A glycine, the last residue of the target chain shown, lay at one end of the binding site, where it offered a partner little but backbone. The target was Gp61 of mycobacteriophage D29, or possibly one domain of it, and the binder was a nanobody of 121 residues. Every structure described here, and every gain or loss, was estimated by computation rather than measured.

Target sequence: MNRVAVIGNTNWQNKRKVQETLQMLKKKFGEELIVVGAGGNEGANSMVRKYALEFAIQYEEYNPSFSGYNMYSAMPESYYGKSYHFSQLHHRMKLIAERCDYMMILTNEMQLDPVLQTAWTKTKKLNKPVVILG

Starting nanobody: QVQLVESGGGLVQAGGSLRLSCAASGYTSDLNAMGWFRQAPGKEREGVAAMILPFGIPLYADSVKGRFTISRDKGKNTVYLQMDSLKPEDTATYYCAAAYRFTGFDDWDHWGQGTQVTVSS

Predicted structure:
Amino acid sequence: MNRVAVIGNTNWQNKRKVQETLQMLKKKFGEELIVVGAGGNEGANSMVRKYALEFAIQYEEYNPSFSGYNMYSAMPESYYGKSYHFSQLHHRMKLIAERCDYMMILTNEMQLDPVLQTAWTKTKKLNKPVVILG
Amino acid sequence: QVQLVESGGGLVQAGGSLRLSCAASGYTSDLNAMGWFRQAPGKEREGVAAMILPFGIPLYADSVKGRFTISRDKGKNTVYLQMDSLKPEDTATYYCAAAYRFTGFDDWDHWGQGTQVTVSS
């Protein structure tokens, strides 16, 4: 099995590029393809989930795991450190980088946002192929 | 900086074959793509074939699918374009290009000097 992480930013609008990317991966890897997604309800990550399922591509998801601290806590950040929200977003990307064999990052931004940067940096450190598609 | 050196162009009869090569040197570790473009006299430059380097995934313009094959040396930043079943309309200057981000055939960062391919009837 070949696990390809396909992740991107929340402001990604180009549905056709996501479809083309997944079809390109399906052609390359065939029935051994597993797409690893980051989850969520917006942008590239949501589209990856939608179209992987639509194209009958095997799909694994590492969505953010939000605890009560991320959604309901009013405690000062210094007492608990950084919000679980940010920590969970970054940790998810490290898990994806460790799980995948290849990574593709979809963004139109000149710089990777901090969460995508974590994914890129970890994947590079693990000596795994990573490409930025825009 | 990145330098791209093409070779392998020439004159060939229709139906024949040529193999172009392009060696990238310099600071190449962040390149995401290398590929081939062509420009015939009086026409706009067009994409021919590209390789997403980290994945080894080839992409082709529709006009060359099934006839041209892009490949690369494992572990090197050298790409090849095998051109089979050549037609007179394939006559052009062929350019190697490289990109730090893959956007299809748009907005490539570095360009070679070009090599002439001429296909006679």

Residues are numbered sequentially along each chain, without an antibody numbering scheme. At the start, the nanobody's CDR1 touched target Val131, CDR2 covered a largely hydrophobic surface of helix and strand, and CDR3 ran alongside the target's final strand to Gly134. Each trial mutated the baseline, meaning the best nanobody so far.

Trial 1 introduced p.Thr103Ile in CDR3, where the threonine rested against target Gly134. Predicted affinity was much lower, and the mutation was dropped. The variant could not be placed reliably on the target. Isoleucine exchanges a hydroxyl for hydrocarbon, which may have suited the exposed, polar backbone of the chain end poorly.

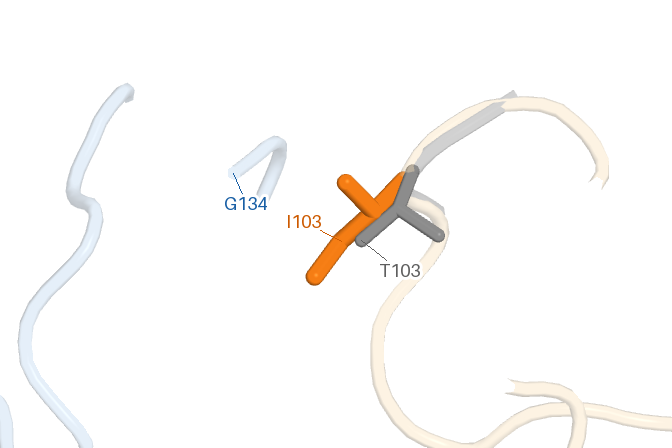
The p.Thr103Ile mutation beside target Gly134, with the old side chain gray, the new one orange and target residues blue. The close-ups each come from a single predicted structure, whose polar contacts are dashed; the text goes by what most predictions agree on, which may be fewer bonds.

Trial 2 tested p.Arg101Thr, also in CDR3. The arginine hydrogen-bonded to the backbone of target Thr107 and Glu109 and lay against Ile132. The modelled interface deteriorated sharply, leaving no dependable binding arrangement. Threonine was probably too short to reach the loop backbone that arginine's long side chain had engaged.

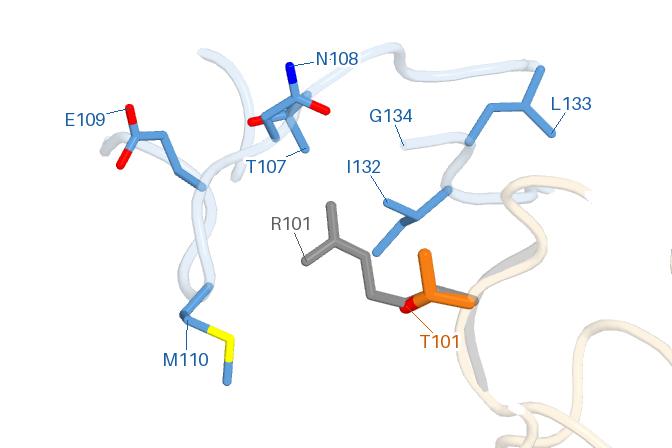
The p.Arg101Thr mutation with target Thr107, Glu109 and Ile132.

In trial 3, p.Phe55Tyr added a hydroxyl to a CDR2 ring that nestled among target Val4, Leu25, Phe29, Tyr102, Met103, Met104 and Val131. The change was computed to be highly unfavorable, and the nanobody's position became uncertain. A buried hydroxyl needs a hydrogen-bond partner, which this mostly nonpolar pocket may not have supplied.

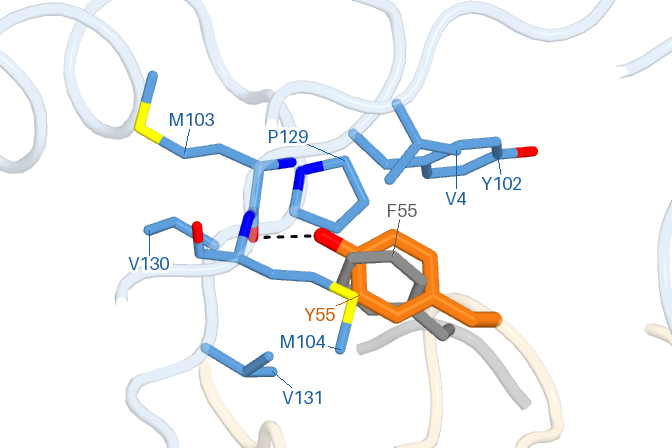
The p.Phe55Tyr mutation among target Val4, Tyr102, Met104 and Val131.

Trial 4 made p.Asn32Arg in CDR1, where asparagine touched only target Val131. Predicted affinity was much higher, and this variant became the baseline. Arginine kept that contact and added a hydrogen bond to the backbone of target Val130, while binder Pro54 lost its contact with Val130. The new bond apparently outweighed the cost of bringing a positive charge close to target Lys124.

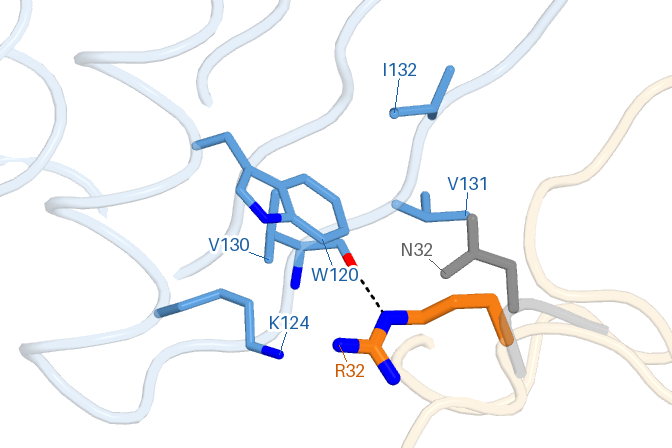
The p.Asn32Arg mutation with target Lys124, Val130 and Val131.

Trial 5 combined p.Pro54Gly, p.Arg101His and p.Thr103Gly. The proline in CDR2 touched target Pro129, the arginine bonded to the backbone of target Thr107 and Glu109, and the threonine met target Gly134. By the model, this variant was far less likely to bind, and no convincing complex emerged. Shortening residue 101 was a plausible cause, given trial 2, but the three effects could not be separated.

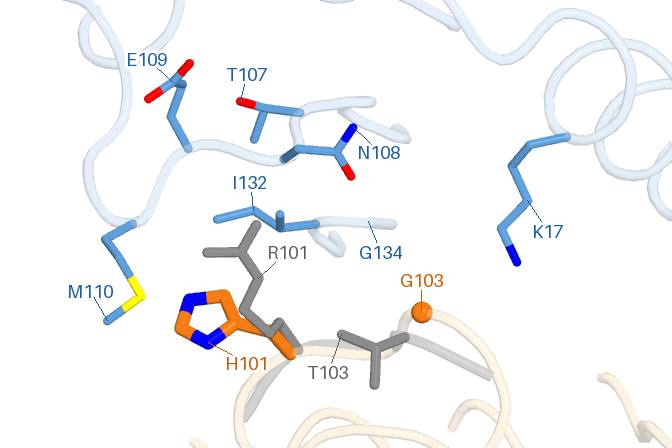
The p.Arg101His and p.Thr103Gly mutations with target Thr107, Glu109 and Gly134.

Trial 6 brought together p.Leu31Ile, p.Arg32Asn and p.Phe55Leu. Leu31 had no consistent target contact, Arg32 bonded to the target's Val130 backbone, and Phe55 filled the pocket while making a backbone hydrogen bond to target Lys28. The modelled interface deteriorated greatly. Ile31 remained out of contact, and Asn32 touched only target Val131. Leu55 kept the Lys28 bond but packed against just Tyr102 and Met104, and binder Ile52 lost target Met24. Both the missing Val130 bond and the thinner packing could have contributed.

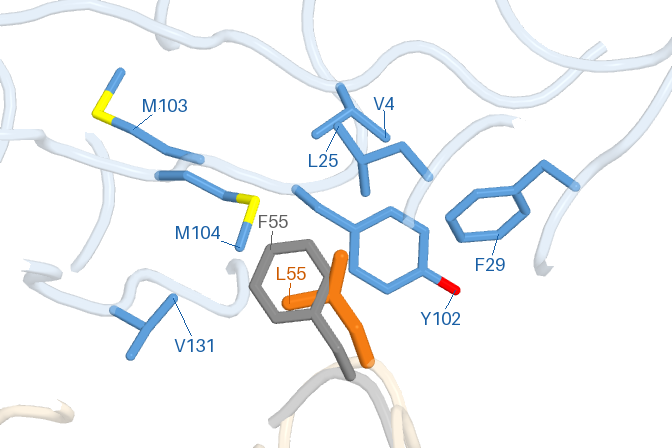
The p.Phe55Leu mutation among target Leu25, Phe29, Tyr102 and Met104.

Trial 7 tested p.Pro54Ile, replacing the CDR2 proline that lay against target Pro129. Predicted affinity was far lower, with no trustworthy placement of the nanobody. A bulky, branched side chain may have crowded the target or reshaped the loop just ahead of binder Phe55.

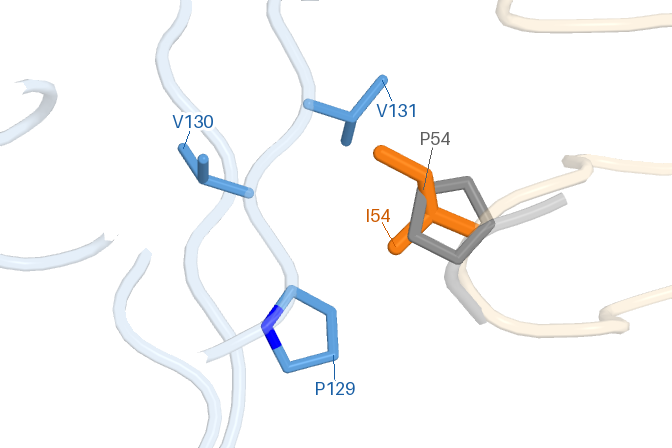
The p.Pro54Ile mutation with target Pro129, Val130 and Val131.

Trial 8 joined p.Arg32Asn, p.Phe55Ile and p.Gly56Asp. The arginine bonded to target Val130, the phenylalanine occupied the pocket, and the CDR2 glycine only grazed target Lys28. The combination was computed to be unfavorable and was set aside. Asn32 bonded to the backbone of target Val130 and Ile132, and residues 55 and 56 both made backbone hydrogen bonds to target Lys28. Ile55, however, packed only against target Tyr102, Met104 and Val131. The added bonds may not have compensated for a less well filled pocket, although no mutation was isolated.

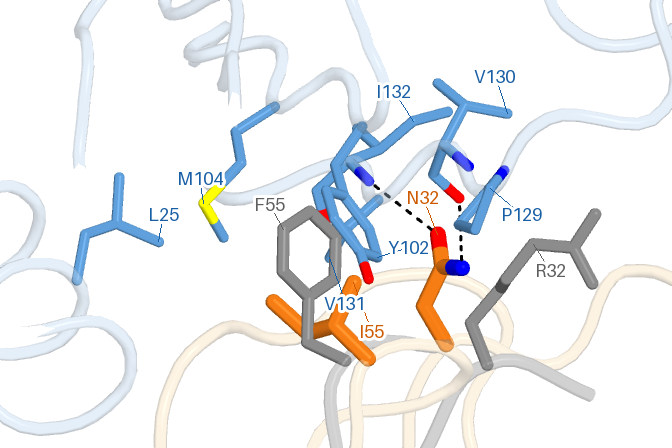
The p.Phe55Ile and p.Arg32Asn mutations with target Tyr102, Met104, Val130 and Val131.

Trial 9 applied p.Gly56Asp alone to the glycine at the edge of target Lys28. The modelled interface deteriorated severely, and no well-defined complex was obtained. An acid near a lysine looks attractive, but glycine permits backbone angles that other residues resist. The loop, with its neighboring residues unchanged, may have needed that freedom.

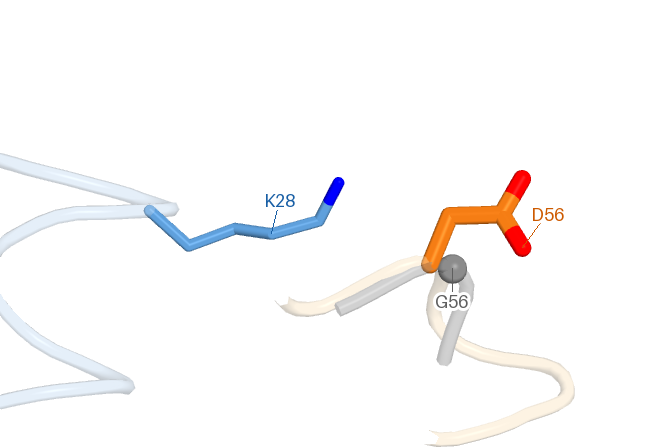
The p.Gly56Asp mutation beside target Lys28.

Trial 10 combined p.Phe55Thr, p.Ile57Leu and p.Phe102Tyr. Besides the pocket residue, this altered a CDR2 isoleucine resting on target Met24 and Lys28, and a CDR3 phenylalanine whose backbone paired with that of target Ile132 and Gly134. The model rated binding much less likely and gave no reliable geometry. Small, polar threonine probably left the pocket underfilled, but either companion mutation could also have mattered.

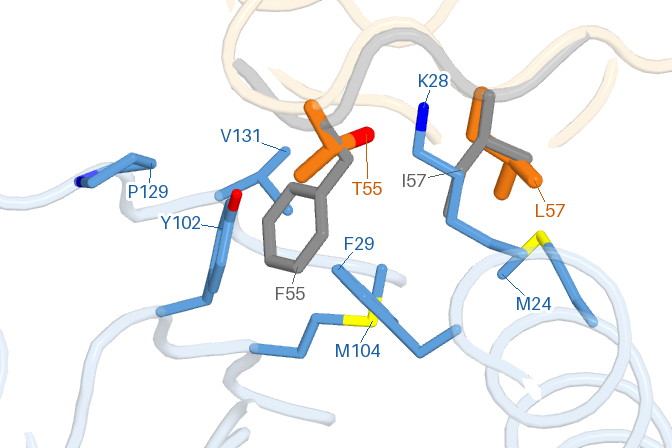
The p.Phe55Thr and p.Ile57Leu mutations with target Met24, Lys28, Tyr102 and Met104.

In trial 11, p.Arg32Lys kept the positive charge of the residue that touched target Val131 and bonded to the Val130 backbone. The substitution was computed to be strongly unfavorable, and the binding mode was left unresolved. Charge alone was evidently insufficient. Lysine lacks arginine's flat guanidinium group, with its several hydrogen-bond donors, yet would still face repulsion from target Lys124.

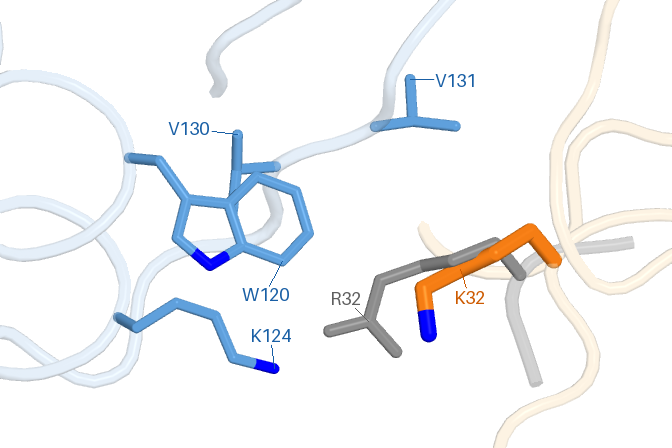
The p.Arg32Lys mutation with target Trp120, Lys124 and Val130.

Trial 12 used p.Arg32Glu to reverse the charge of the same residue, which sat close to target Lys124. Predicted affinity was again much lower, and the nanobody found no convincing position. Glutamate might have attracted the lysine, but it cannot donate a hydrogen bond to a backbone carbonyl, which seemed to matter more here.

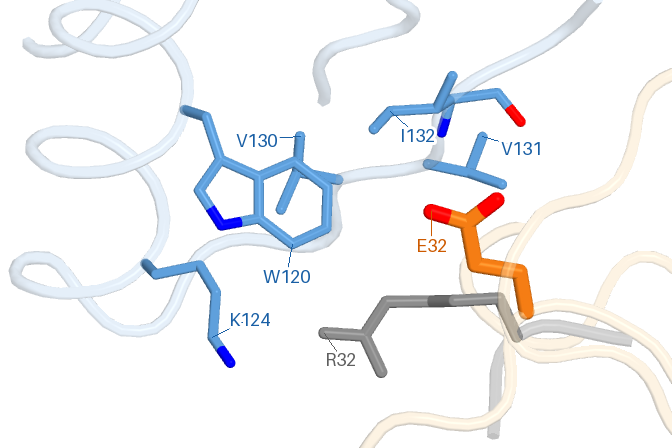
The p.Arg32Glu mutation with target Lys124, Val130 and Val131.

Trial 13 introduced p.Thr103Asn at the CDR3 residue lying against target Gly134. The modelled interface improved, and the mutation joined Arg32 in the baseline. Asparagine preserved the contact, and binder Arg101 gained a hydrogen bond to the Gly134 backbone, although binder Leu59 lost touch with target Met24. A polar amide probably suited the chain end, consistent with the poor showing of isoleucine.

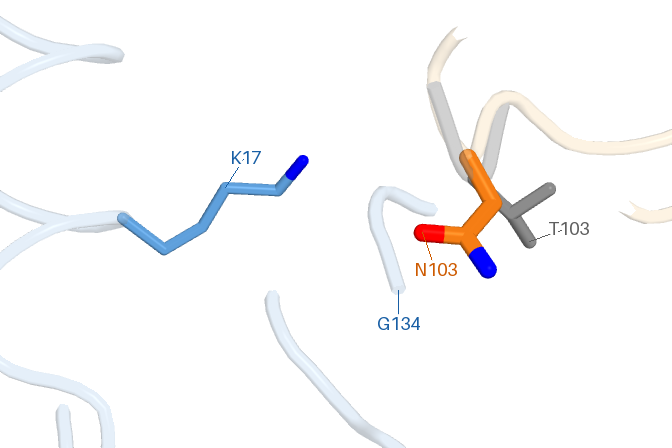
The p.Thr103Asn mutation with target Lys17 and Gly134.

Trial 14 tested p.Gly56Tyr, placing an aromatic ring where glycine scarcely met target Lys28. The variant was far less likely to bind, by the model, and its orientation could not be established. As with aspartate alone, an otherwise unchanged loop may have been unable to accommodate a side chain here.

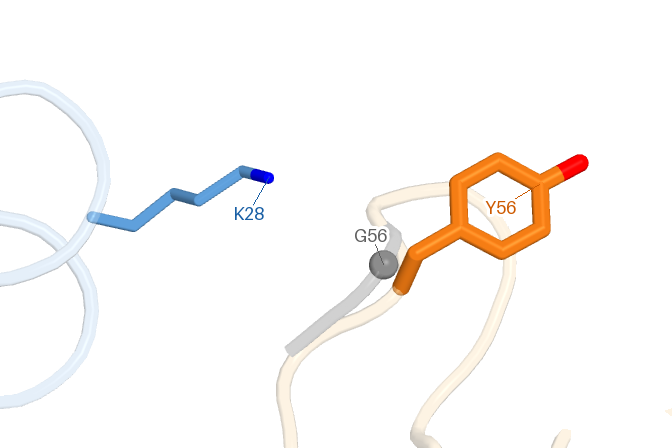
The p.Gly56Tyr mutation beside target Lys28.

Trial 15 made p.Arg32Tyr, replacing the arginine that bonded to target Val130 near Lys124. Predicted affinity was lower, so arginine stayed. Tyrosine hydrogen-bonded to target Trp120 and packed against Val131 and Ile132, but the Val130 bond disappeared. In CDR3, Arg101 lost its bond to target Gly134 and Phe102 lost contact with target Leu133. The ring may have gained its own contacts by shifting the fit along the strand.

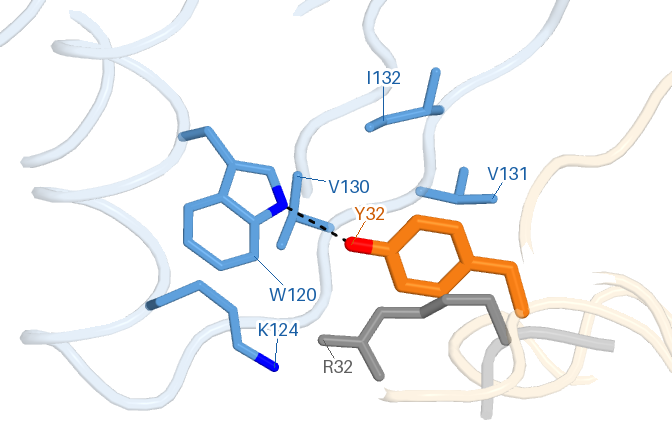
The p.Arg32Tyr mutation with target Trp120, Val130, Val131 and Ile132.

Trial 16 repeated p.Gly56Asp, now with binder Asn103 present and the glycine still just brushing target Lys28. The mutation was computed to be very unfavorable, and once more no credible complex formed. The change in CDR3 had apparently done nothing to help CDR2 accept aspartate.

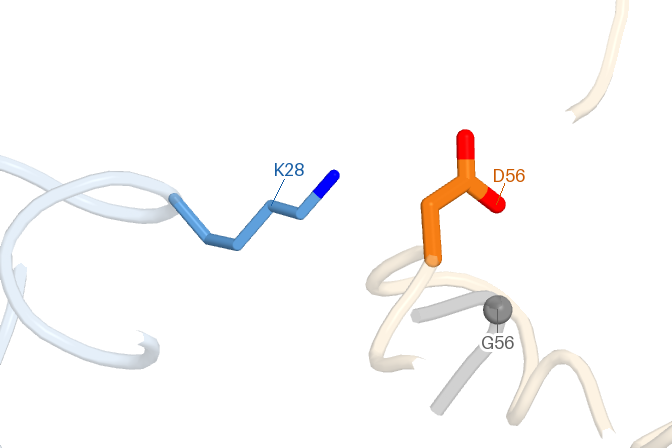
The p.Gly56Asp mutation with target Lys28.

In trial 17, p.Phe55Asn put an amide in place of the ring lodged among target Leu25, Phe29, Tyr102 and Met104. The modelled interface deteriorated drastically, and no placement could be trusted. Asparagine would probably both underfill the pocket and bury polar atoms among nonpolar neighbors.

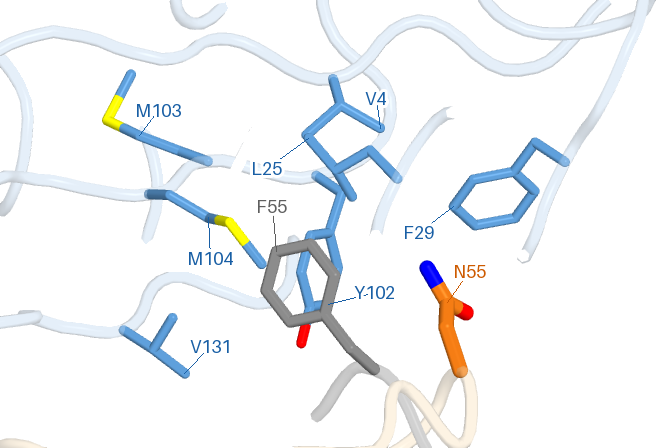
The p.Phe55Asn mutation among target Leu25, Phe29, Tyr102 and Met104.

Trial 18 combined three CDR2 mutations, p.Pro54Gly, p.Gly56Asp and p.Pro58Thr. Pro54 touched target Pro129, Gly56 grazed target Lys28, and Pro58 had no lasting target contact. Predicted affinity was higher, and all three were kept. Gly54 lay only loosely against target Tyr102 and Pro129, Thr58 stayed out of contact, and Asp56 took over the backbone hydrogen bond to Lys28 from Phe55. That ring left target Val4 and Leu25 and gained Pro129 and Val130, while binder Arg32 gained contact with target Trp120. Removing two prolines and supplying a new glycine may have let the loop accept aspartate, but the credit belonged to the combination.

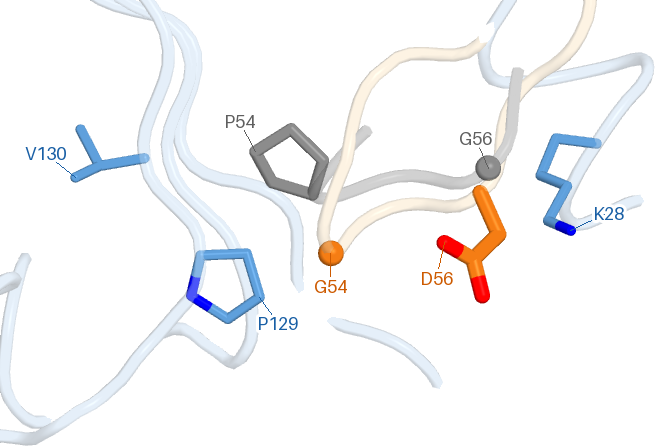
The p.Pro54Gly and p.Gly56Asp mutations with target Lys28, Pro129 and Val130.

This variant was the best overall, carrying p.Asn32Arg, p.Pro54Gly, p.Gly56Asp, p.Pro58Thr and p.Thr103Asn. Its interface was predicted with confidence, and by the model it was far more likely to bind than the starting nanobody.

Final nanobody: QVQLVESGGGLVQAGGSLRLSCAASGYTSDLRAMGWFRQAPGKEREGVAAMILGFDITLYADSVKGRFTISRDKGKNTVYLQMDSLKPEDTATYYCAAAYRFNGFDDWDHWGQGTQVTVSS

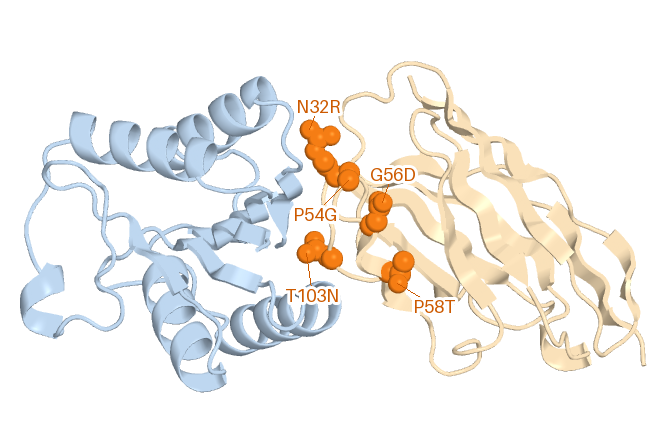
The final complex, with the target pale blue, the binder pale orange and side chains that differ from the start as orange spheres.

The predictions favored a binder that paired hydrophobic packing with hydrogen bonds to the target's backbone. At binder position 55 they favored phenylalanine, finally seated against target Tyr102, Met104 and Pro129 to Val131, with binder Ile52 and Ile57 covering target Met24. Position 32 did best with arginine, which bonded to the target's Val130 backbone despite nearby Lys124, itself engaged in a salt bridge with binder Asp30. In CDR3, the preferred design had Arg101 reaching the backbone of target Thr107, Glu109 and Met110, Phe102 pairing backbones with target Ile132, and a polar Asn103 bonding to target Gly134.

The predictions argued against smaller or more polar residues at binder position 55, shorter ones at 101, isoleucine at 54 or 103, and every tested alternative to arginine at 32. They also disfavored replacing Gly56 on its own, and favored aspartate there only together with Gly54 and Thr58.